Engineer: The target is a cupin domain-containing protein from Actinomycetes, and the binder is a nanobody. Residues in both are numbered sequentially along the chains shown here.

Target sequence: MARNVRRLIVYIGAATLTAFSLTSAALPAHAVPNVGVNGEVLSKSLVPNGIHITPTGPVDVQFSVLIVDPGGSVGWHSHPGDVLVNVADGNATRYEADDKDCKPARFTVGEGWVEHPHHVHTVRNETDKPLTLNVVLITPAGMSPGVSEPDPGNCRF

Starting nanobody: QVQLVESGGGLVQPRGSLRLSCAASGFAFFINKYSWYRQAPGKEREMVSTIRVITGKTNYSDSVKGRFTISRDNAKNTVYLHMNSLKPEDTAVYYCNAKTPNSDPWGQGTQVTVSS

Structure prediction before any mutation:
Amino acid sequence: MARNVRRLIVYIGAATLTAFSLTSAALPAHAVPNVGVNGEVLSKSLVPNGIHITPTGPVDVQFSVLIVDPGGSVGWHSHPGDVLVNVADGNATRYEADDKDCKPARFTVGEGWVEHPHHVHTVRNETDKPLTLNVVLITPAGMSPGVSEPDPGNCRF
Amino acid sequence: QVQLVESGGGLVQPRGSLRLSCAASGFAFFINKYSWYRQAPGKEREMVSTIRVITGKTNYSDSVKGRFTISRDNAKNTVYLHMNSLKPEDTAVYYCNAKTPNSDPWGQGTQVTVSS
């Protein structure tokens, strides 16, 4: 165990007839070890374009796992705040409501993305294996983390 | 903003069977647990059964264990309560409840009446 102790000053009671020199030993700065801590990584993803999140008031921060069955879909929806998504297992395909060409964006394990407020999108599992997402939702306090949206009509599934 | 709607209640004879349904609508991605509760006239609302969404783990009250089965259809966002070997003591309004991030909504209930 290492402590960040820079100085120790010891005062010895007055009953001693011999004067002791008080020496301050400057201990080197050491990293403090963790004690009694156990942890596990749930998922890690690269988000290549960075993250910029600036809420203007109190937020709820929700950590969730979402499992999408083979061929399943989260449906068209939006969020009132920002959302961070990691693909923990499987393959995700994302579509945007405002993309008239309905271009798929595909993500696998170790990849992730940011969803911005009010942006209508869907995520589909277009594979025969389960899709696992780890999701952080940053929602204005007290609001539902999401809103189901009508089919925008730009994609044919 | 999850809404729950129960259905399937009715009048049934003792030792009969009934299936209750609870359909979830709205933004229902993050429901952690569904529960069935019941309330007989003049009594407190009591837990009947629960199901954890991700693990599928179920729990039952002692009064219904072995007779009732809770199940979930993922594709339909619907939870069922299969009730077998019904007794007059099972007569109650049955309520569906969900545990969500921002609220714990209740359905309006469905009446189950077990008569002689």

Everything we say about structures and effects is a structural model's computed prediction: plausible, but not tested by measurement.

The first step joins three substitutions: p.Gly26Ser in CDR1, p.Ile54Leu in CDR2 and p.Pro101Met in CDR3. How does the combination fare?

Analyst: It is expected to be a weaker binder, so the starting sequence remains the working design. Binder Gly26 makes a backbone hydrogen bond to target Ser148, and Ser26 keeps only a marginal contact there. Leu54 still rests against target Val65 and Ile67, as Ile54 did. Met101 largely loses Pro101's contact with target Gln62. Two CDR1 contacts also go: Phe27 with Val147 and Phe29 with His77. The weakened contacts fit the result, but the three changes can't be separated.

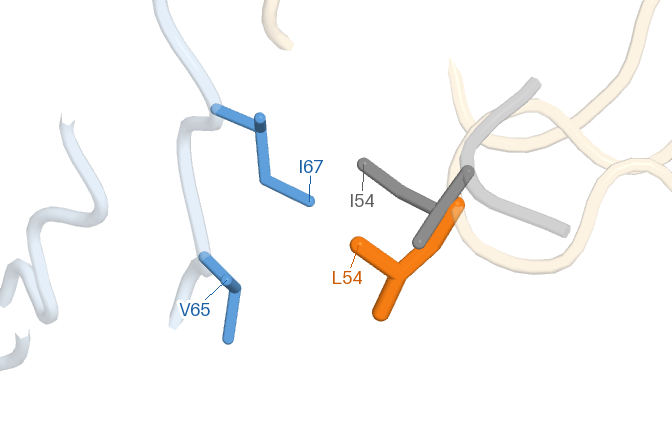
Close-up of p.Ile54Leu beside target Val65 and Ile67, with the old side chain in gray, the new one in orange and the target's residues in blue. The close-ups each come from a single predicted structure, whose polar contacts are dashed; the text follows the consensus of the predictions, so the two can differ.

Engineer: Next, p.Phe27Leu + p.Phe29Tyr in CDR1, with p.Ile54Tyr in CDR2. What happens with these three?

Analyst: The combination is strongly disfavored by the calculation, and the working design stays as it was. Before the change, Phe27 covers target His77, Pro145, Gly146 and Val147, Phe29 touches Leu66, Val74 and His77, and Ile54 sits on Val65 and Ile67. The new side chains have no reliable predicted placement. One likely factor is polarity, since both tyrosines bring a hydroxyl group to largely greasy contacts.

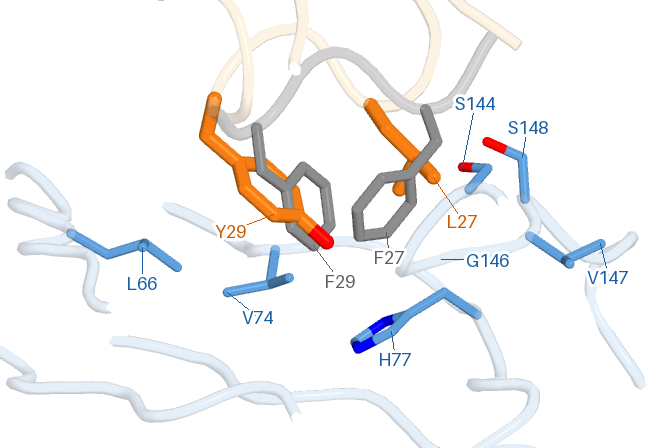
Close-up of p.Phe27Leu and p.Phe29Tyr, with target residues including Leu66, Val74, His77 and Val147.

Engineer: Suppose all three CDR1 phenylalanines change together: p.Phe27Leu + p.Phe29Ile + p.Phe30Ala?

Analyst: Predicted affinity decreases sharply, and the working design is again retained. Phe27 and Phe29 have the contacts just described, while Phe30 reaches target Ser64, Leu66 and Leu137. The model can't place the replacements dependably. All three are smaller and lack an aromatic ring, so lost hydrophobic coverage is a reasonable inference, though the step can't say which position matters most.

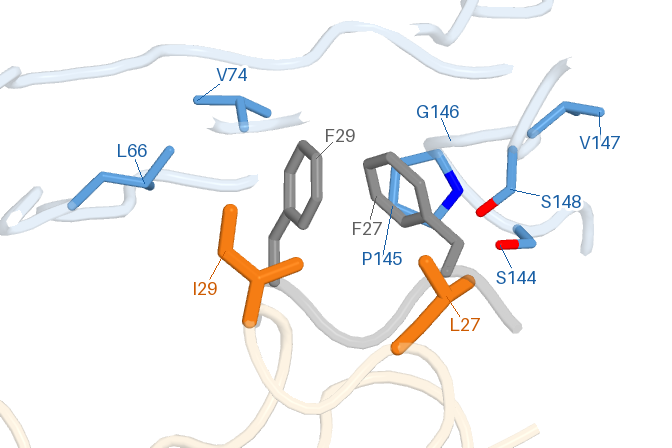
Close-up of p.Phe27Leu and p.Phe29Ile, with target residues including Leu66, Val74, Pro145 and Val147.

Engineer: With Phe30 left alone, what about p.Phe27Leu + p.Phe29Gly, both in CDR1?

Analyst: This pair underperforms in silico by a wide margin, so neither change is carried forward. Phe27 spans His77 through Val147 on the target, and Phe29 meets Leu66, Val74 and His77. Leu27 is smaller than phenylalanine and Gly29 has no side chain at all, which probably leaves part of that surface uncovered. The predicted position of both is too uncertain to list new contacts, and the blame can't be divided between them.

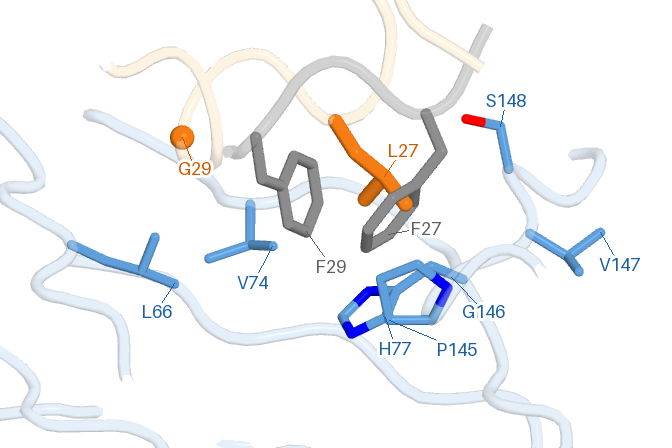
Close-up of p.Phe27Leu and p.Phe29Gly, with target residues including Leu66, His77, Pro145 and Val147.

Engineer: Now a single substitution in CDR1, p.Phe30Ser. What does it do?

Analyst: It is expected to be a weaker binder, and Phe30 stays in the working design. Here the effect belongs to one position. Phe30 lies against target Ser64, Leu66 and Leu137, two of them plainly hydrophobic. Serine is small and polar, so it probably can't replace that greasy contact, and its modelled placement is not dependable.

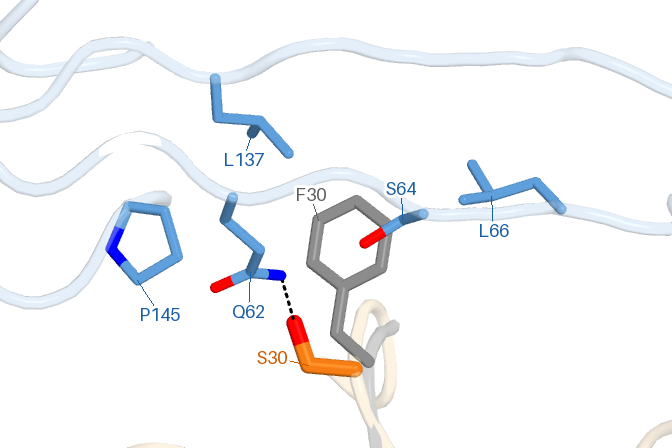
Close-up of p.Phe30Ser, with target residues including Ser64, Leu66 and Leu137.

Engineer: Another single change in CDR1: p.Phe29Pro. Does it help or hurt?

Analyst: It is favored by the calculation, and Pro29 enters the working design. The contacts alone would not suggest this. Phe29 touches target Leu66, Val74 and His77, whereas Pro29 keeps only a slight contact with Leu66. Elsewhere, binder Pro101 in CDR3 gains a contact with target Pro145. That may contribute, but it hardly accounts for the gain by itself, so the cause stays open.

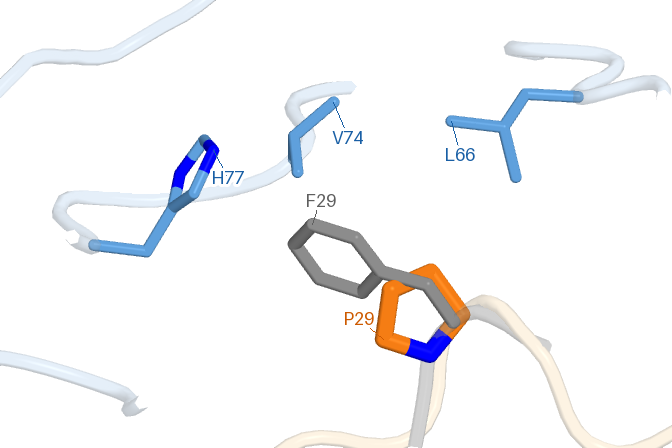
Close-up of p.Phe29Pro, with target Leu66, Val74 and His77.

Engineer: On that new background, what does p.Pro101Val do in CDR3?

Analyst: It underperforms in silico, so Pro101 is kept. Pro101 meets target Gln62 and Pro145, and Val101 holds on to Gln62 but not Pro145. Its neighbor Asn102 also loses its contacts with target Met143 and Ser144. The thinner CDR3 contact is a likely reason for the drop.

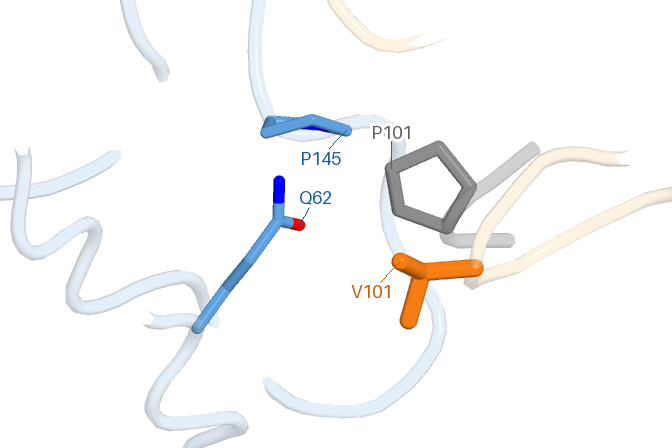
Close-up of p.Pro101Val, with target Gln62 and Pro145.

Engineer: The next step pairs p.Phe27Leu in CDR1 with p.Asn102Asp in CDR3. What is the result?

Analyst: Predicted affinity decreases by a large amount, and the working design is unchanged. Phe27 covers target His77, Pro145, Gly146 and Val147, while Asn102 contacts Met143 and Ser144. No trustworthy arrangement emerges for either replacement. Aspartate adds a negative charge and leucine removes an aromatic ring, and either could matter, but the pair doesn't separate them.

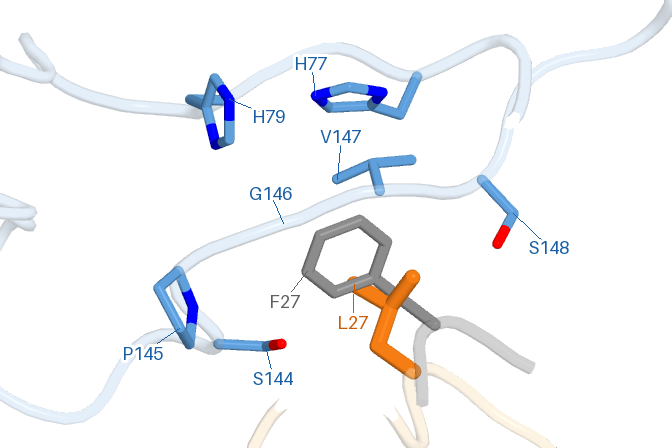
Close-up of p.Phe27Leu, with target residues including His77, Pro145, Gly146 and Val147.

Engineer: What about two threonines in CDR1, p.Ala28Thr + p.Asn32Thr?

Analyst: The pair outperforms in silico, and both threonines join the working design. Neither position has a lasting contact with the target before or after the change. What appears instead is a hydrogen bond from binder Asn74, in the framework, to target Asp69. An indirect effect is therefore possible, but the contacts don't show how the threonines would cause it.

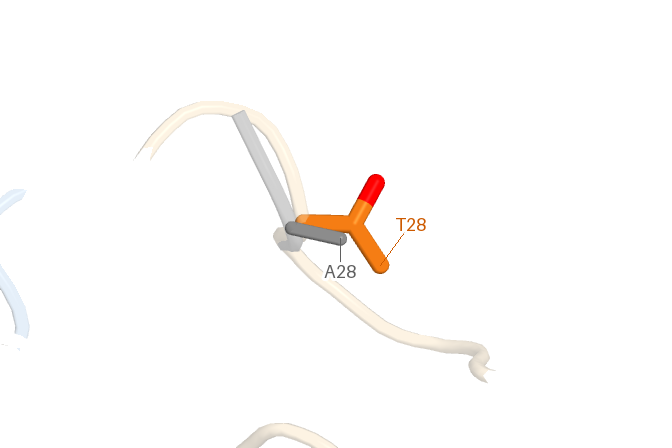
Close-up of p.Ala28Thr, with no target residue near enough to be drawn.

Engineer: Then what if only one of them is reversed, p.Thr32Asn?

Analyst: The calculation sees essentially no difference, so the working design keeps Thr32. Neither Thr32 nor Asn32 has a steady contact with the target, which fits the flat result. It also sharpens the previous step: with Asn32 back and Thr28 in place, the predicted gain largely remains. That points to p.Ala28Thr as the main contributor, though still without a direct contact to explain it.

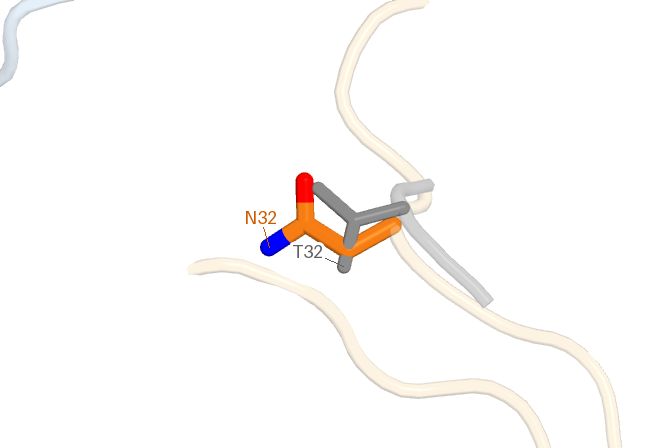
Close-up of p.Thr32Asn, with no target residue near enough to be drawn.

Engineer: Back in CDR3, how does p.Pro101Met + p.Asn102Trp do?

Analyst: It is expected to be a much weaker binder, and the working design stands. Pro101 touches target Gln62 and Pro145, and Asn102 touches Met143 and Ser144. Both replacements are larger, so crowding is a plausible cause, but the model finds no dependable position for them and the two effects stay entangled.

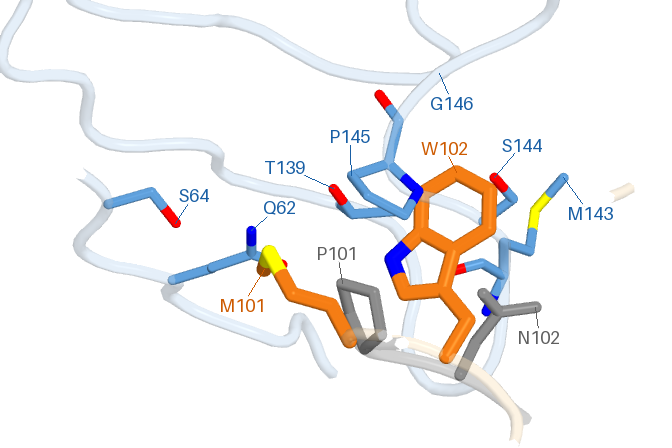
p.Asn102Trp and p.Pro101Met laid onto the earlier design's pose, with target residues including Gln62, Met143, Ser144 and Pro145.

Engineer: Here is one substitution in each loop: p.Phe27Pro in CDR1, p.Ile54Leu in CDR2 and p.Pro101Leu in CDR3. What does the model say?

Analyst: The trio is heavily disfavored by the calculation, and none of it is kept. In the present working design, Phe27 contacts target His77, Gly146 and Val147, Ile54 contacts Ile67, and Pro101 contacts Gln62 and Pro145. None of the new side chains is placed with confidence. Losing the aromatic ring at position 27 may be part of the problem, but the step can't assign the loss.

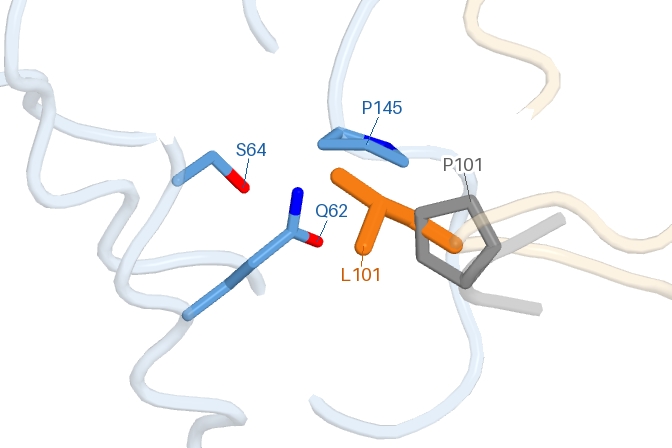
p.Pro101Leu laid onto the earlier design's pose, with target Gln62, Ser64 and Pro145.

Engineer: And p.Ser103Asp, alone in CDR3?

Analyst: Predicted affinity is practically unchanged, so Ser103 remains. Neither serine nor aspartate has a steady contact with the target here. The added negative charge probably has little to act on nearby.

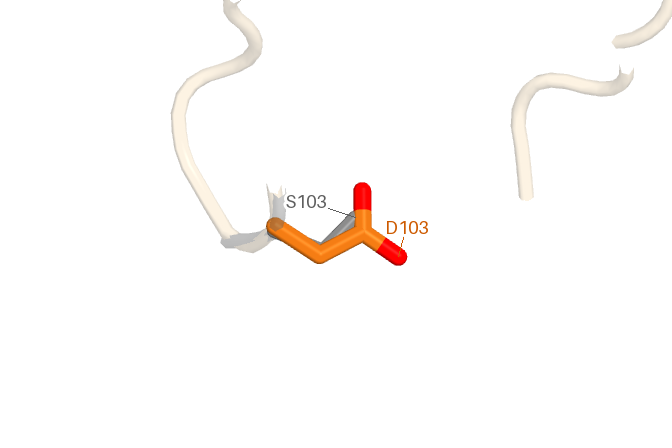
Close-up of p.Ser103Asp, with no target residue near enough to be drawn.

Engineer: What follows from p.Gly26Val in CDR1 together with p.Pro101Gly in CDR3?

Analyst: The pair underperforms in silico by a large margin, and the working design is retained. Gly26 offers its backbone hydrogen bond to target Ser148, and Pro101 rests on Gln62 and Pro145. Val26 adds bulk where there was none, while Gly101 removes a side chain that made contact. Either could be harmful, but the modelled placement is too uncertain to tell them apart.

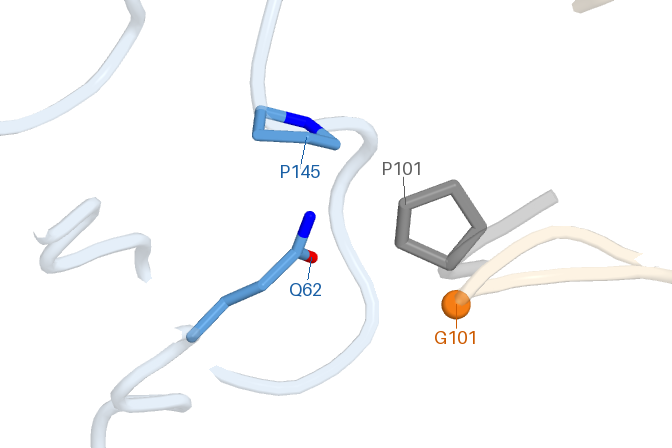
Close-up of p.Pro101Gly, with target Gln62 and Pro145.

Engineer: What if position 101 in CDR3 becomes charged, with p.Pro101Arg alone?

Analyst: It is expected to be a far weaker binder, so Pro101 stays. Arg101 has only a faint contact with target Gln62 and loses Pro145. Asn102 gives up its contacts with Met143 and Ser144, although its side chain gains a hydrogen bond to the backbone of Met143. That bond evidently doesn't compensate in the model. Arginine's size and positive charge probably suit this spot poorly.

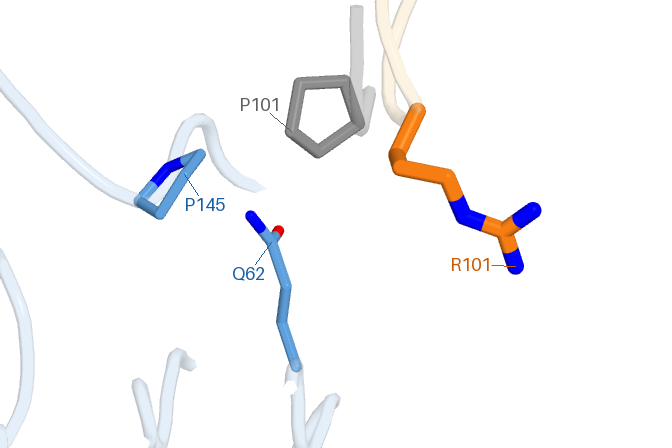
Close-up of p.Pro101Arg, with target Gln62 and Pro145.

Engineer: Next come p.Thr55Ser in CDR2 and p.Thr100Asp + p.Pro101Val in CDR3. Where does this combination land?

Analyst: It is favored by the calculation, and all three substitutions enter the working design. Val101 keeps the contacts with target Gln62 and Pro145 that Pro101 had. Asn102 trades its contacts with Met143 and Ser144 for a side-chain hydrogen bond to the backbone of Met143. Positions 55 and 100 have no steady target contact before or after. Valine alone did worse on an earlier background, where it lost Pro145, so its retained contact may help here, but the gain belongs to the combination.

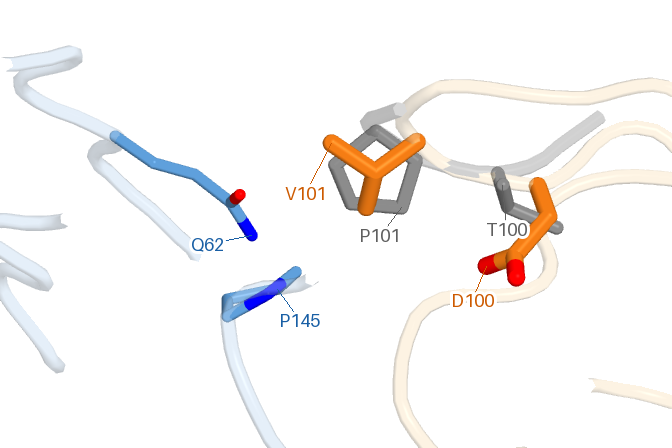
Close-up of p.Pro101Val and p.Thr100Asp, with target Gln62 and Pro145.

Engineer: From there, how does p.Phe27Leu + p.Phe30Lys in CDR1, with p.Val101Phe in CDR3, compare?

Analyst: Predicted affinity decreases steeply, and the working design is left as it was. Phe27 now contacts His77, Gly146 and Val147 and makes a backbone hydrogen bond to Ser148. Phe30 covers Ser64, Leu66, Val135, Leu137 and Pro145, and Val101 covers Gln62 and Pro145. Lys30 would bring a positive charge to a mostly hydrophobic patch, a likely liability, but all three replacements lack a reliable placement and their shares are unknown.

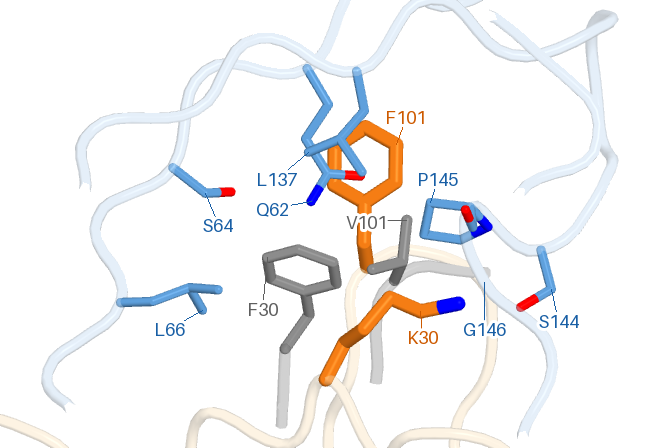
p.Phe30Lys and p.Val101Phe laid onto the earlier design's pose, with target residues including Gln62, Leu66, Leu137 and Pro145.

Engineer: Which design is the overall best, then?

Analyst: It is the working design from the step that brought in Ser55, Asp100 and Val101, on top of Pro29, Thr28 and Thr32. It is predicted to be a far stronger binder than the start.

Final nanobody: QVQLVESGGGLVQPRGSLRLSCAASGFTPFITKYSWYRQAPGKEREMVSTIRVISGKTNYSDSVKGRFTISRDNAKNTVYLHMNSLKPEDTAVYYCNAKDVNSDPWGQGTQVTVSS

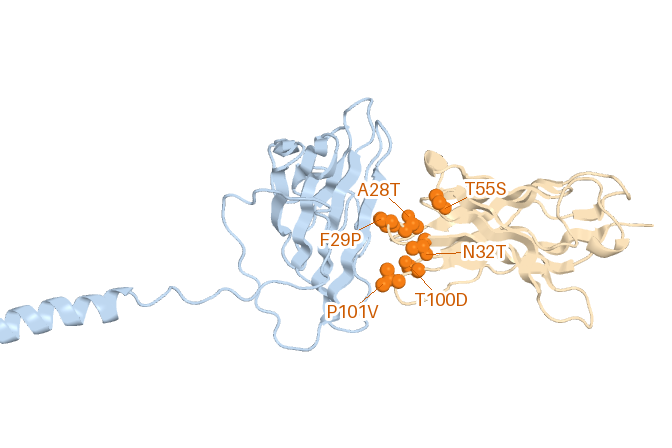
The whole final complex, with the target in pale blue, the binder in pale orange and the side chains that differ from the start as orange spheres.

Engineer: What does this target want from a binder?

Analyst: The predictions favor a hydrophobic CDR1 at the center. Phe30 has the clearest case: serine alone weakens the design, and alanine and lysine appear only in combinations that do much worse. A large aromatic side chain suits the patch around target Leu66, Val135 and Leu137. Phe27, beside His77, Gly146 and Val147, also looks worth keeping. Every combination that replaces it falls sharply, though it is never tested alone.

Gly26 is best left as glycine for its backbone bond to Ser148, with the caution that serine and valine were tried only alongside other changes. Position 29 is different: proline is favored despite losing contacts, so a larger contact area is not always better. Thr28 also seems useful without touching the target.

In CDR2, Ile54 supplies a modest hydrophobic contact with Ile67. Leucine and tyrosine there appear only in losing combinations, so neither is clearly at fault.

In CDR3, position 101 favors a compact, uncharged side chain against Gln62 and Pro145. Arginine is strongly disfavored by itself, while valine depends on its background. Asn102 is worth keeping for its side-chain hydrogen bonds to the backbone of Gly142 and Met143; aspartate and tryptophan there occur only in poor combinations. Framework Asn74 adds a polar link to Asp69.

The main things to avoid are polar or charged replacements at Phe30, and arginine at position 101. Positions 32 and 103 look tolerant of the changes tried, so they offer little leverage.